User: The target is the PH domain of mouse beta-2-syntrophin: EVKHIAWLAEQAKLDGGRQQWRPVLMAVTEKDLLLYDCMPWTRDAWASPCHSYPLVATRLVHSGSGCRSPSLGSDLTFATRTGSRQGIEMHLFRVETHRDLSTWTRILVQGCH

The starting nanobody, numbered sequentially, is: QVQLQESGGGLVQAGGSLRLSCAASGNIFRILGMGWYRQAPGKEREFVASIASPGTIKYADSVKGRFTISRDNAKNTVYLQMNSLKPEDTAVYYCAVLVVLTRGGLSVEIYWGQGTQVTVSS

The two are predicted to dock like this:
């Protein structure tokens, strides 16, 4: 039912341009990318993600794997773009290992088309 | 398929302390989080505390400052240190674990312990 589910970090917008990383639980299903900002202990909580992005409208637009310079530091990130009637949303995520990055990247490329 | 072993309950005087533990075992692919709920007679089961990877901890308002949740990942065990206990803390305490299992694909399941009685006398 889920293609992958794990905790990772999402960039939070801060006034003044500083980035802050907050934990989110990300789940990828057949049709959706779901984000939960706390443990979904109940059926109702599972039905109420804080964000739900249809995969058909979502693209992987950045992956920090590969050619980036080591001197830049934070290369364990990936970004998504989701289109809707209200415009385009961009979201930046960070993982702890290259294996985790590869896993999320593969899952999203396969699910987003 | 997943078993939860709870321990640490009992009878204690008001103002006292107890430490609950819950060990998860079985065919688990990944533990997404562990926590504690409680249920007093005639009441609905209510949230007490949870600990999620990567270390997000949450408490019910009624226990903040008195209870501490912690986790030993090597043993898949969650603990609840309960200090300054009050008679209204009397309840059956249930361990809850949110797990990912493999059965041809990934499924997310919630498992509940059988419960351990905590009784706080005045």
């Amino acid at each position: 039912e889920v293609k992958h589910i794990a905790w990772l970090a999402e960039q939070a917008k801060l006034d003044g341009g500083r980035q802050q990383w907050r934990p989110v639980l990300m789940a990828v299903t057949e049709k959706d990318l779901l984000l939960y900002d706390c443990m979904p202990w109940t059926r109702d909580a599972w039905a109420s993600p804080c964000h739900s992005y249809p995969l058909v409208a979502t693209r992987l637009v950045h992956s920090g794997s590969g050619c980036r310079s080591p001197s830049l530091g934070s290369d364990l990130t990936f970004a998504t773009r989701t289109g809707s009637r209200q415009g385009i949303e961009m979201h930046l995520f960070r993982v702890e290992t290259h294996r985790d990055l590869s896993t999320w990247t593969r899952i999203l490329v396969q699910g987003c088309h | 398929q997943v078993q939860l072993q709870e321990s640490g309950g009992g009878l204690v005087q008001a103002g006292g302390s107890l430490r609950l533990s819950c060990a998860a075992s079985g065919n688990i692919f990944r533990i997404l989080g562990m926590g504690w709920y409680r249920q007093a007679p005639g009441k609905e089961r209510e949230f007490v505390a949870s600990i999620a990877s990567p270390g997000t901890i949450k408490y019910a308002d009624s226990v903040k400052g008195r209870f501490t949740i912690s986790r030993d990942n090597a043993k898949n065990t969650v603990y609840l240190q309960m200090n300054s206990l009050k008679p209204e803390d009397t309840a059956v305490y249930y361990c809850a674990v949110l797990v990912v299992l493999t059965r041809g694909g990934l499924s997310v399941e919630i498992y509940w312990g059988q419960g351990t009685q905590v009784t706080v006398s005045s």

Advisor: Every structure and outcome discussed here is a computational prediction, not a measurement.

User: The first design is I110T, in the binder's CDR3, where isoleucine rests against the target's W41. What happens?

Advisor: It outperforms the starting design in silico and becomes the template. Threonine stays against W41 and adds a hydrogen bond to its backbone. A small polar side chain probably suits a loop that offers both an aromatic ring and accessible backbone.

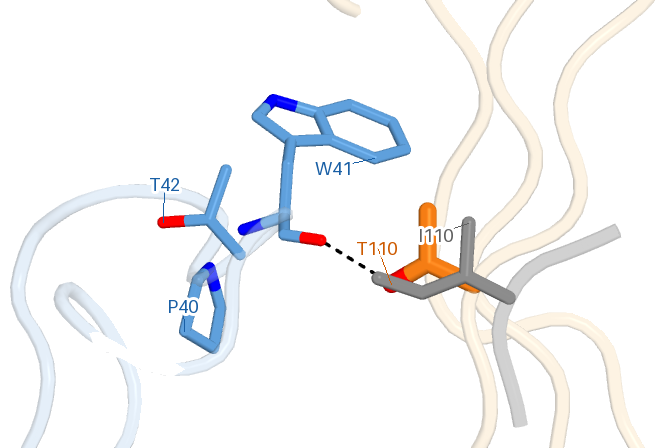
I110T near target P40, W41 and T42, with the old side chain gray, the new one orange and the target's residues blue. Throughout, dashed lines are the polar contacts of just the one model drawn; the text follows the consensus of the predictions, so the two can differ.

User: What about V97I/L98V in CDR3? V97 only grazes target W41, while L98 lies against M39, P40, W41 and W46.

Advisor: The design is level with the template, which stays. The shorter V98 keeps only M39 and W41, and binder T110 loses its hydrogen bond. New contacts elsewhere, including binder V100 with target I5, may compensate.

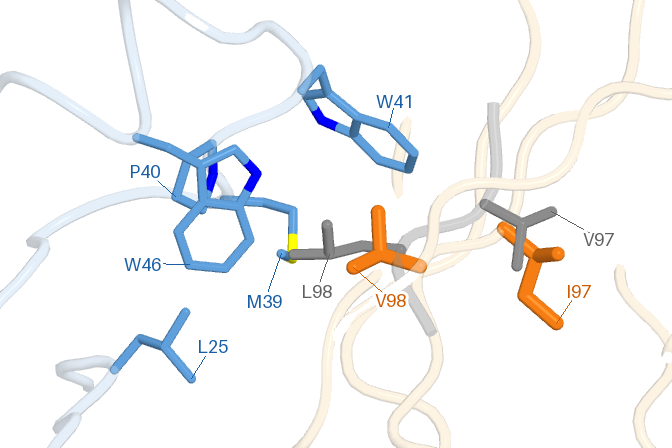
V97I/L98V near target M39, P40, W41 and W46.

User: L32 in CDR1 packs against target I5 and L25, and its backbone hydrogen-bonds to W7. How does L32D do?

Advisor: It underperforms by a wide margin in silico, with no reliable placement on the target. Aspartate likely puts a charge against hydrophobic strand residues that cannot replace the water it would shed.

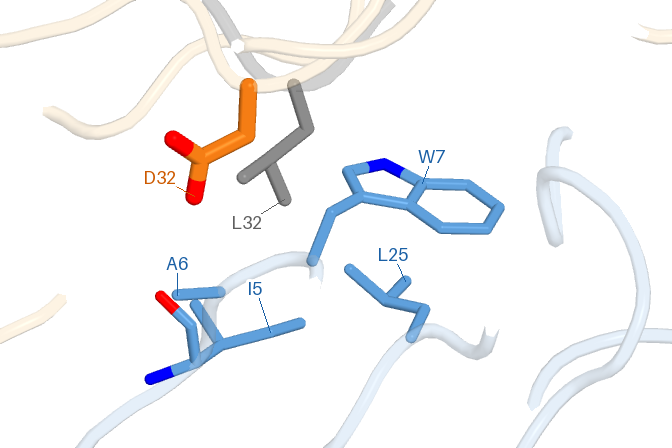
L32D near target I5, A6, W7 and L25.

User: And V97L/T110I? V97 brushes target W41, and T110 has its packing and hydrogen bond there.

Advisor: The result is about even, so the template keeps T110. L97 remains marginal, and I110 packs without the hydrogen bond. That bond therefore looks helpful at most, rather than essential, although L97 could be masking its loss.

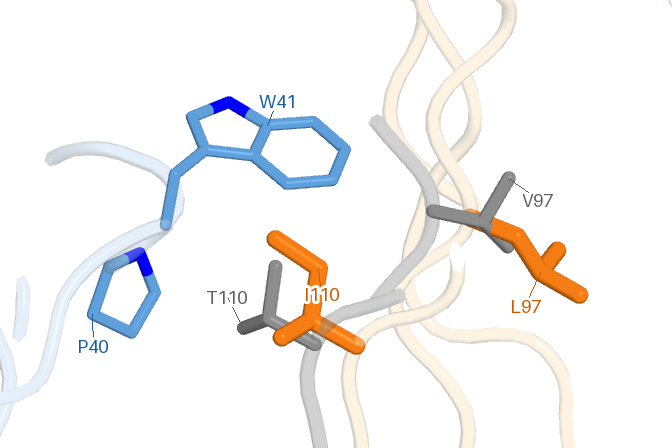
V97L/T110I near target P40 and W41.

User: G33T/G35R replaces two CDR1 glycines, both just within reach of target W41, with G33 also near M39. What follows?

Advisor: In silico it underperforms severely, and no dependable complex emerges. Added side chains may crowd the target loop, and arginine also brings a charge, but neither substitution can be blamed separately.

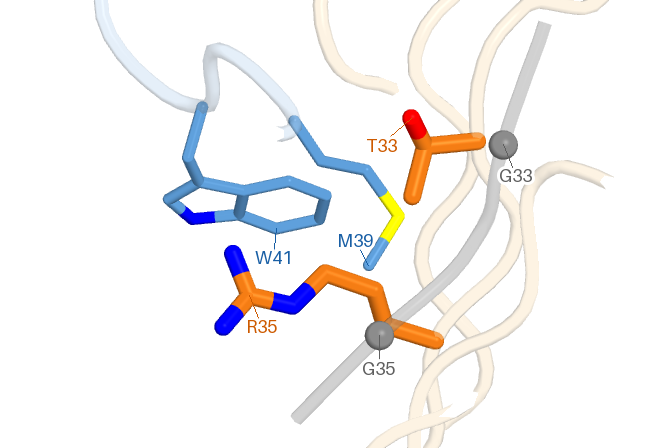
G33T/G35R near target M39 and W41.

User: How about L106S/T110E in CDR3? The L106 backbone hydrogen-bonds to the backbone of target E1 and V2, and T110 engages W41.

Advisor: This design heavily underperforms the template in silico and has no trustworthy binding mode. Serine could in principle keep the backbone bonds, so lost hydrophobic bulk or a charge beside W41 seems the likelier cause.

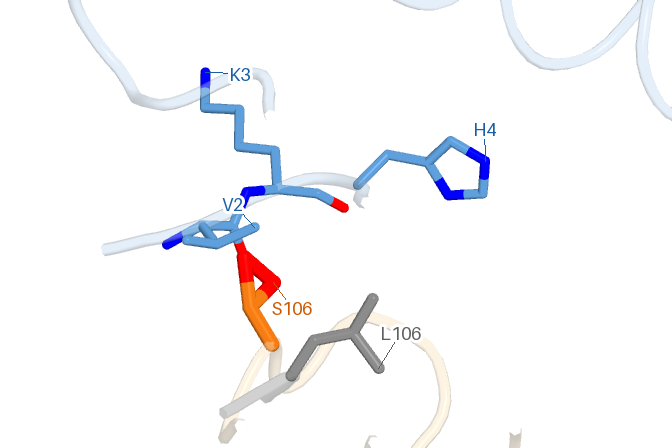
L106S near target V2, K3 and H4.

User: G55 in CDR2 skims target P23. What does G55V do?

Advisor: It makes little difference and is not kept. Valine finds no consistent contact, which suggests that this position lies outside the working interface.

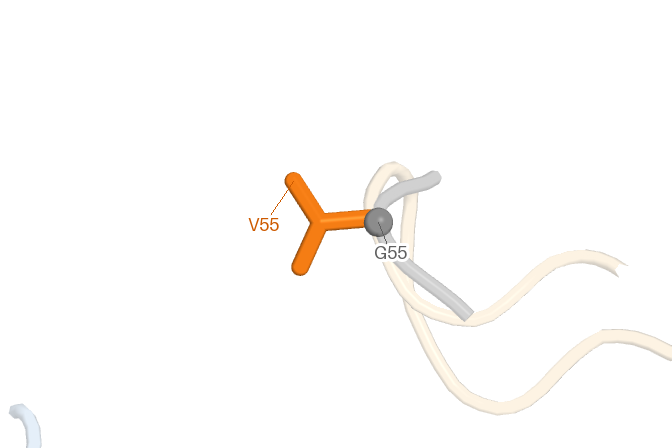
G55V, with no target residue close enough to draw.

User: Next is L32R/S50G. L32 meets target I5, L25 and W7, while S50 in CDR2 lightly touches M39 and W41.

Advisor: The pair underperforms drastically in silico, leaving the binder without a credible position. As with aspartate, a charge at 32 probably suits the hydrophobic patch poorly, though S50G may contribute.

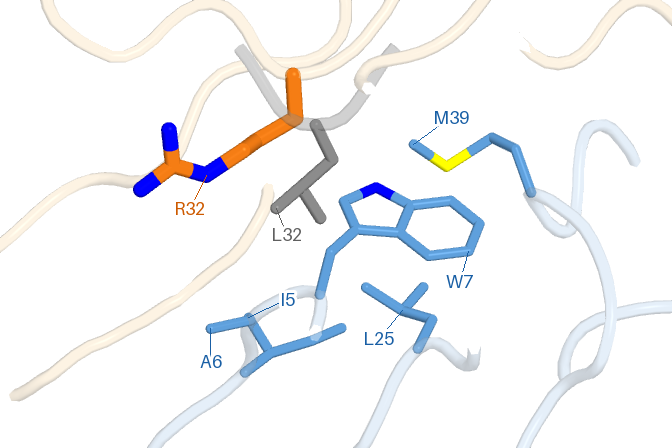
L32R near target I5, W7, L25 and M39.

User: What of S50L/V100I? S50 is at the fringe of target M39 and W41, and V100 in CDR3 hardly reaches I5.

Advisor: It underperforms in silico. L50 does pack on M39 and I100 on I5, and the binder's framework Y37 gains a hydrogen bond to W41. However, binder L32 leaves target L25 and binder V108 leaves I5, so the extra bulk may displace more useful packing.

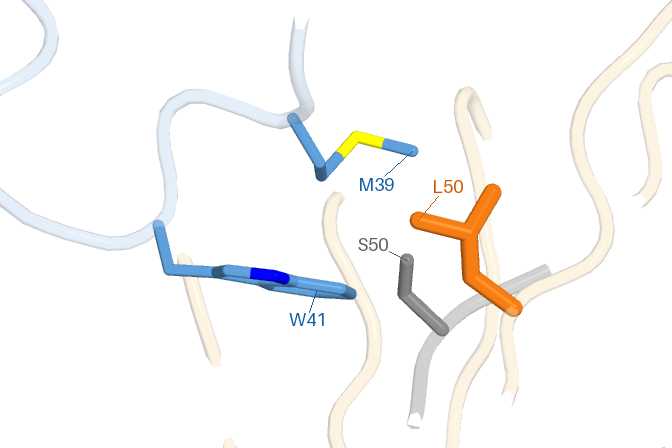
S50L near target M39 and W41.

User: And G35I/L106Y? G35 grazes target W41, and L106 pairs through its backbone with E1 and V2.

Advisor: The template stays, as this design greatly underperforms in silico. I35 presses on W41, and Y106 lies on target K3 and H4. Meanwhile binder Y37 and A96 lose their packing on W41, and T110 its hydrogen bond. Isoleucine may intrude on the space that holds the tryptophan, although Y106 could share the blame.

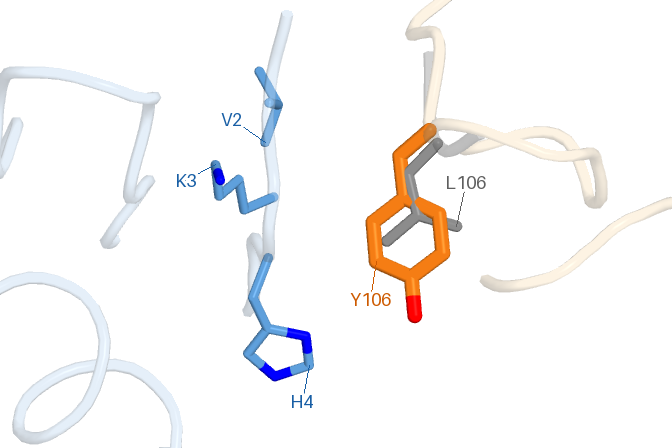
L106Y near target V2, K3 and H4.

User: In P54I/V108P, CDR2's P54 has no stable contact in the template, and CDR3's V108 touches target V2, I5 and W46. How does it fare?

Advisor: It outperforms the template in silico, and both substitutions carry forward. I54 reaches the target's W7, while P108 retains I5 and the helix residue W46. New hydrophobic packing and a stiffer CDR3 are both plausible reasons, and this design cannot separate them.

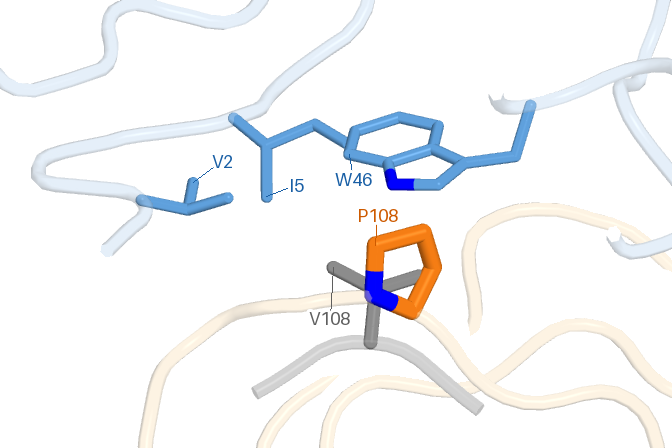
V108P near target V2, I5 and W46.

User: S107 in CDR3 makes glancing contact with target V2. What about S107F?

Advisor: It matches the template without replacing it. Phenylalanine rests on target E1, and binder L98 picks up W46. Packing against a probably mobile chain end seems to add little.

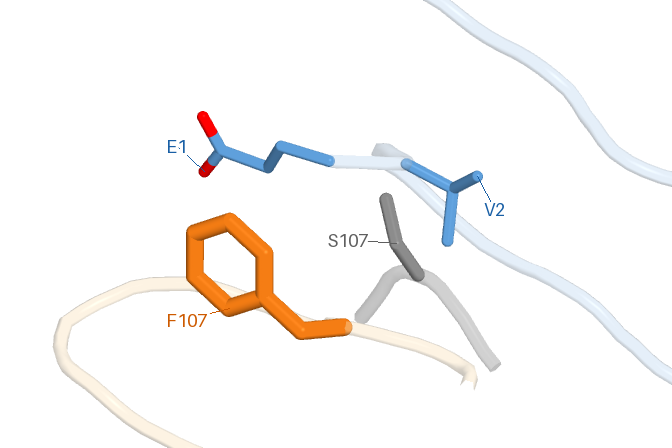
S107F near target E1 and V2.

User: What happens with S53L, where the CDR2 serine just brushes target W7?

Advisor: The design underperforms in silico. Leucine gets no better hold on W7. Binder I54 gains target P23, but binder R30 loses its hydrogen bond to the I5 backbone and L106 its packing on V2, hinting that the binder shifts.

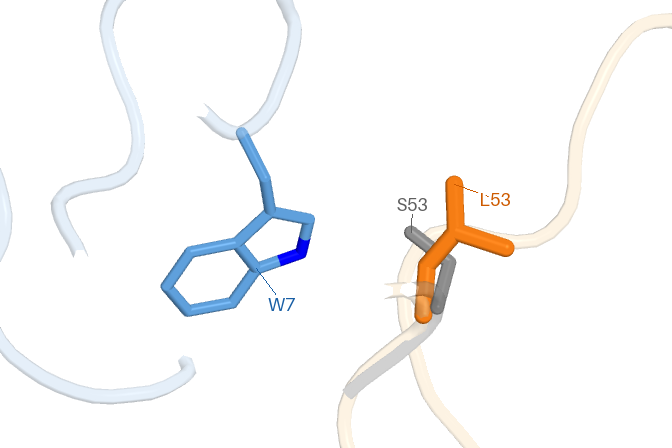
S53L near target W7.

User: And S53I, at that same serine beside target W7?

Advisor: It too underperforms in silico. Isoleucine still scarcely meets W7, and the contacts offer no explanation. Taken with leucine, this suggests that the CDR2 loop prefers something small or polar here.

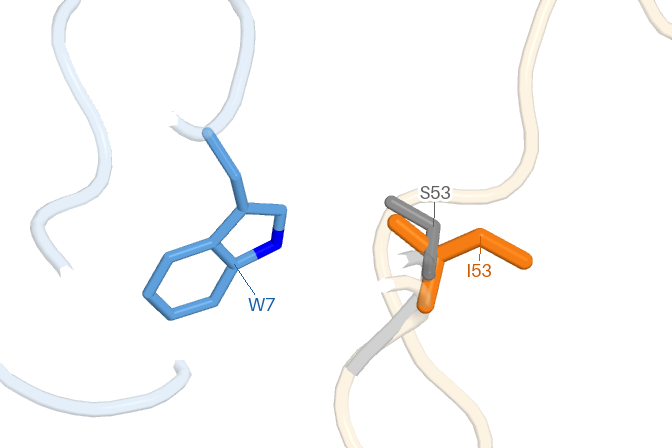
S53I near target W7.

User: R30 in CDR1 hydrogen-bonds to the backbone of target I5. How does R30Y compare?

Advisor: It outperforms the template in silico and takes its place. Tyrosine keeps the bond to I5, while binder L98 gains target W46, L106 gains H4 and P108 gains V2. A less flexible, uncharged side chain may seat better along this strand and let CDR3 settle.

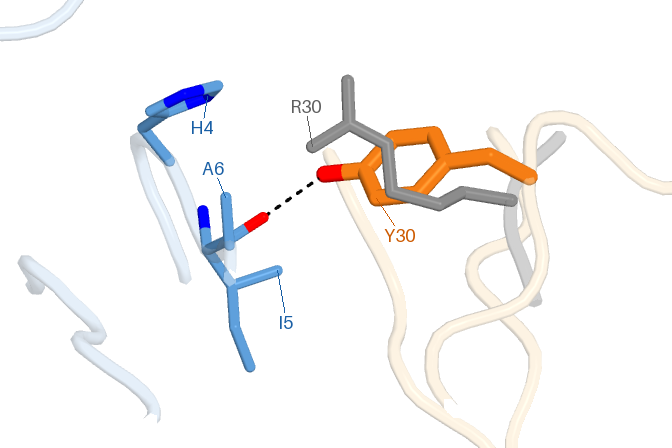
R30Y near target H4, I5 and A6.

User: What does G33L do on its own? The glycine lies at the edge of target M39 and W41.

Advisor: It underperforms sharply in silico, with no convincing docked arrangement. The setback now traces to position 33 alone, and it agrees with the design containing G33T. There is probably too little room for a bulky side chain.

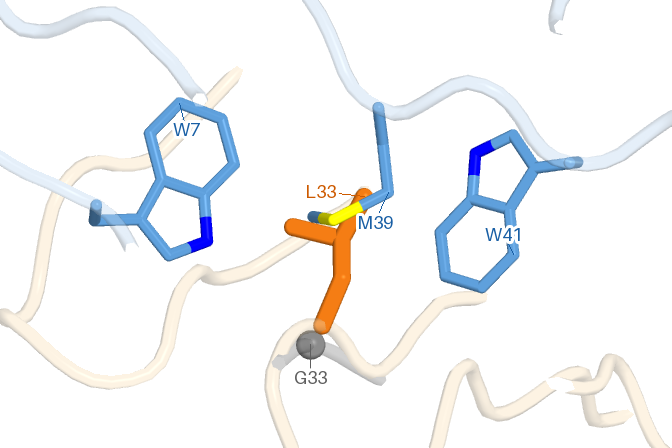
G33L laid onto the template's pose, near target W7, M39 and W41.

User: And M34F/P108W? M34 in CDR1 hardly touches target W41, and P108 nestles against V2, I5 and W46.

Advisor: In silico the design falls far short, underperforming the template. F34 remains peripheral to M39 and W41, and W108 keeps V2 and W46 but loses I5. Binder V100 gains I5, while L106 loses H4. Tryptophan may be too large for this spot, or phenylalanine may disturb the nanobody's core.

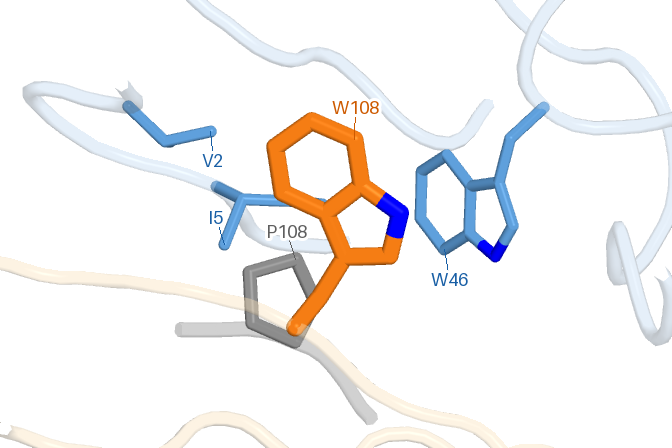
P108W near target V2, I5 and W46.

User: How about L32V, given that L32 packs on target I5 and L25 and bonds through its backbone to W7?

Advisor: It performs comparably, and the template keeps L32. Valine preserves the backbone bond and L25, trading I5 for packing on W7. Binder Y30 moves its hydrogen bond from the I5 backbone to that of W7, while Y37 loses W41 and P108 loses V2. Unlike the charged residues, a smaller aliphatic one appears to be tolerated.

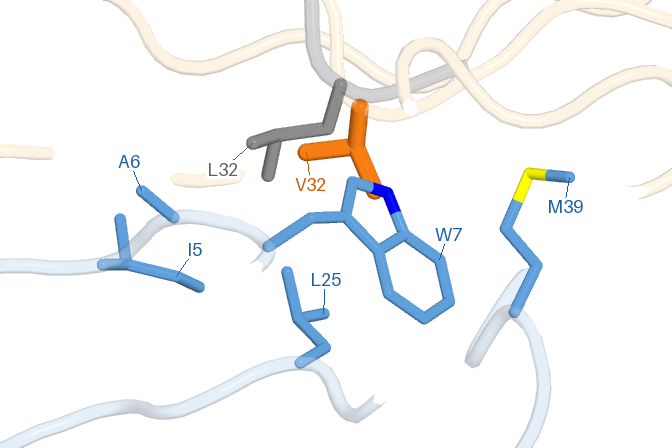
L32V near target I5, W7 and L25.

User: Which design is best overall?

Advisor: R30Y/P54I/V108P/I110T, which far outperforms the starting design in silico and has a confidently predicted interface: QVQLQESGGGLVQAGGSLRLSCAASGNIFYILGMGWYRQAPGKEREFVASIASIGTIKYADSVKGRFTISRDNAKNTVYLQMNSLKPEDTAVYYCAVLVVLTRGGLSPETYWGQGTQVTVSS

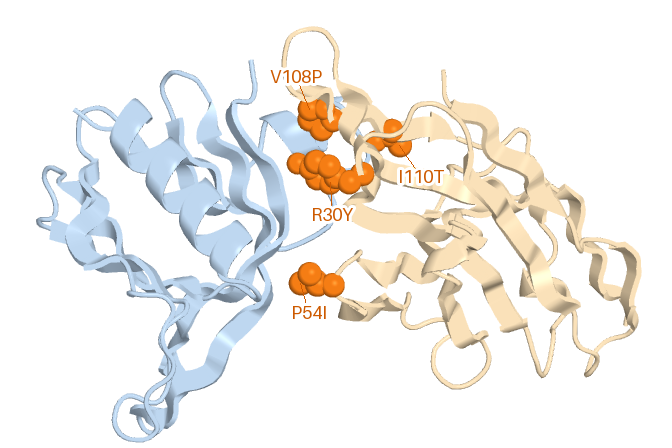
The whole final complex, with the target pale blue, the binder pale orange and the side chains that differ from the start as orange spheres.

User: What does this target want from a binder?

Advisor: The predictions favor a largely hydrophobic fit, supported by hydrogen bonds to the target's backbone.

Along the target's K3 to W7 strand, they favor tyrosine over arginine at binder position 30, and an aliphatic residue, leucine or valine, at 32. Binder A52 and I54 cover W7. Binder L106 and the compact P108 cover target V2, H4, I5 and W46 between them, though P108 shares its credit with I54.

At the target's D37 to W41 loop, binder Y37, A96, L98 and T110 surround W41, and K58 hydrogen-bonds to the D37 backbone. Threonine at 110 is favored, with isoleucine tolerated in one combination.

The predictions argue against charge at binder position 32, bulk at 33 and large aliphatic residues at 53. Less certainly, because those substitutions come in pairs, they also discourage large side chains at 35, 50 and 108 and a charge at 110. Enlarging 55 or 107 brings no predicted gain, and new contacts seem to help only when the binder stays well seated on both strand and loop.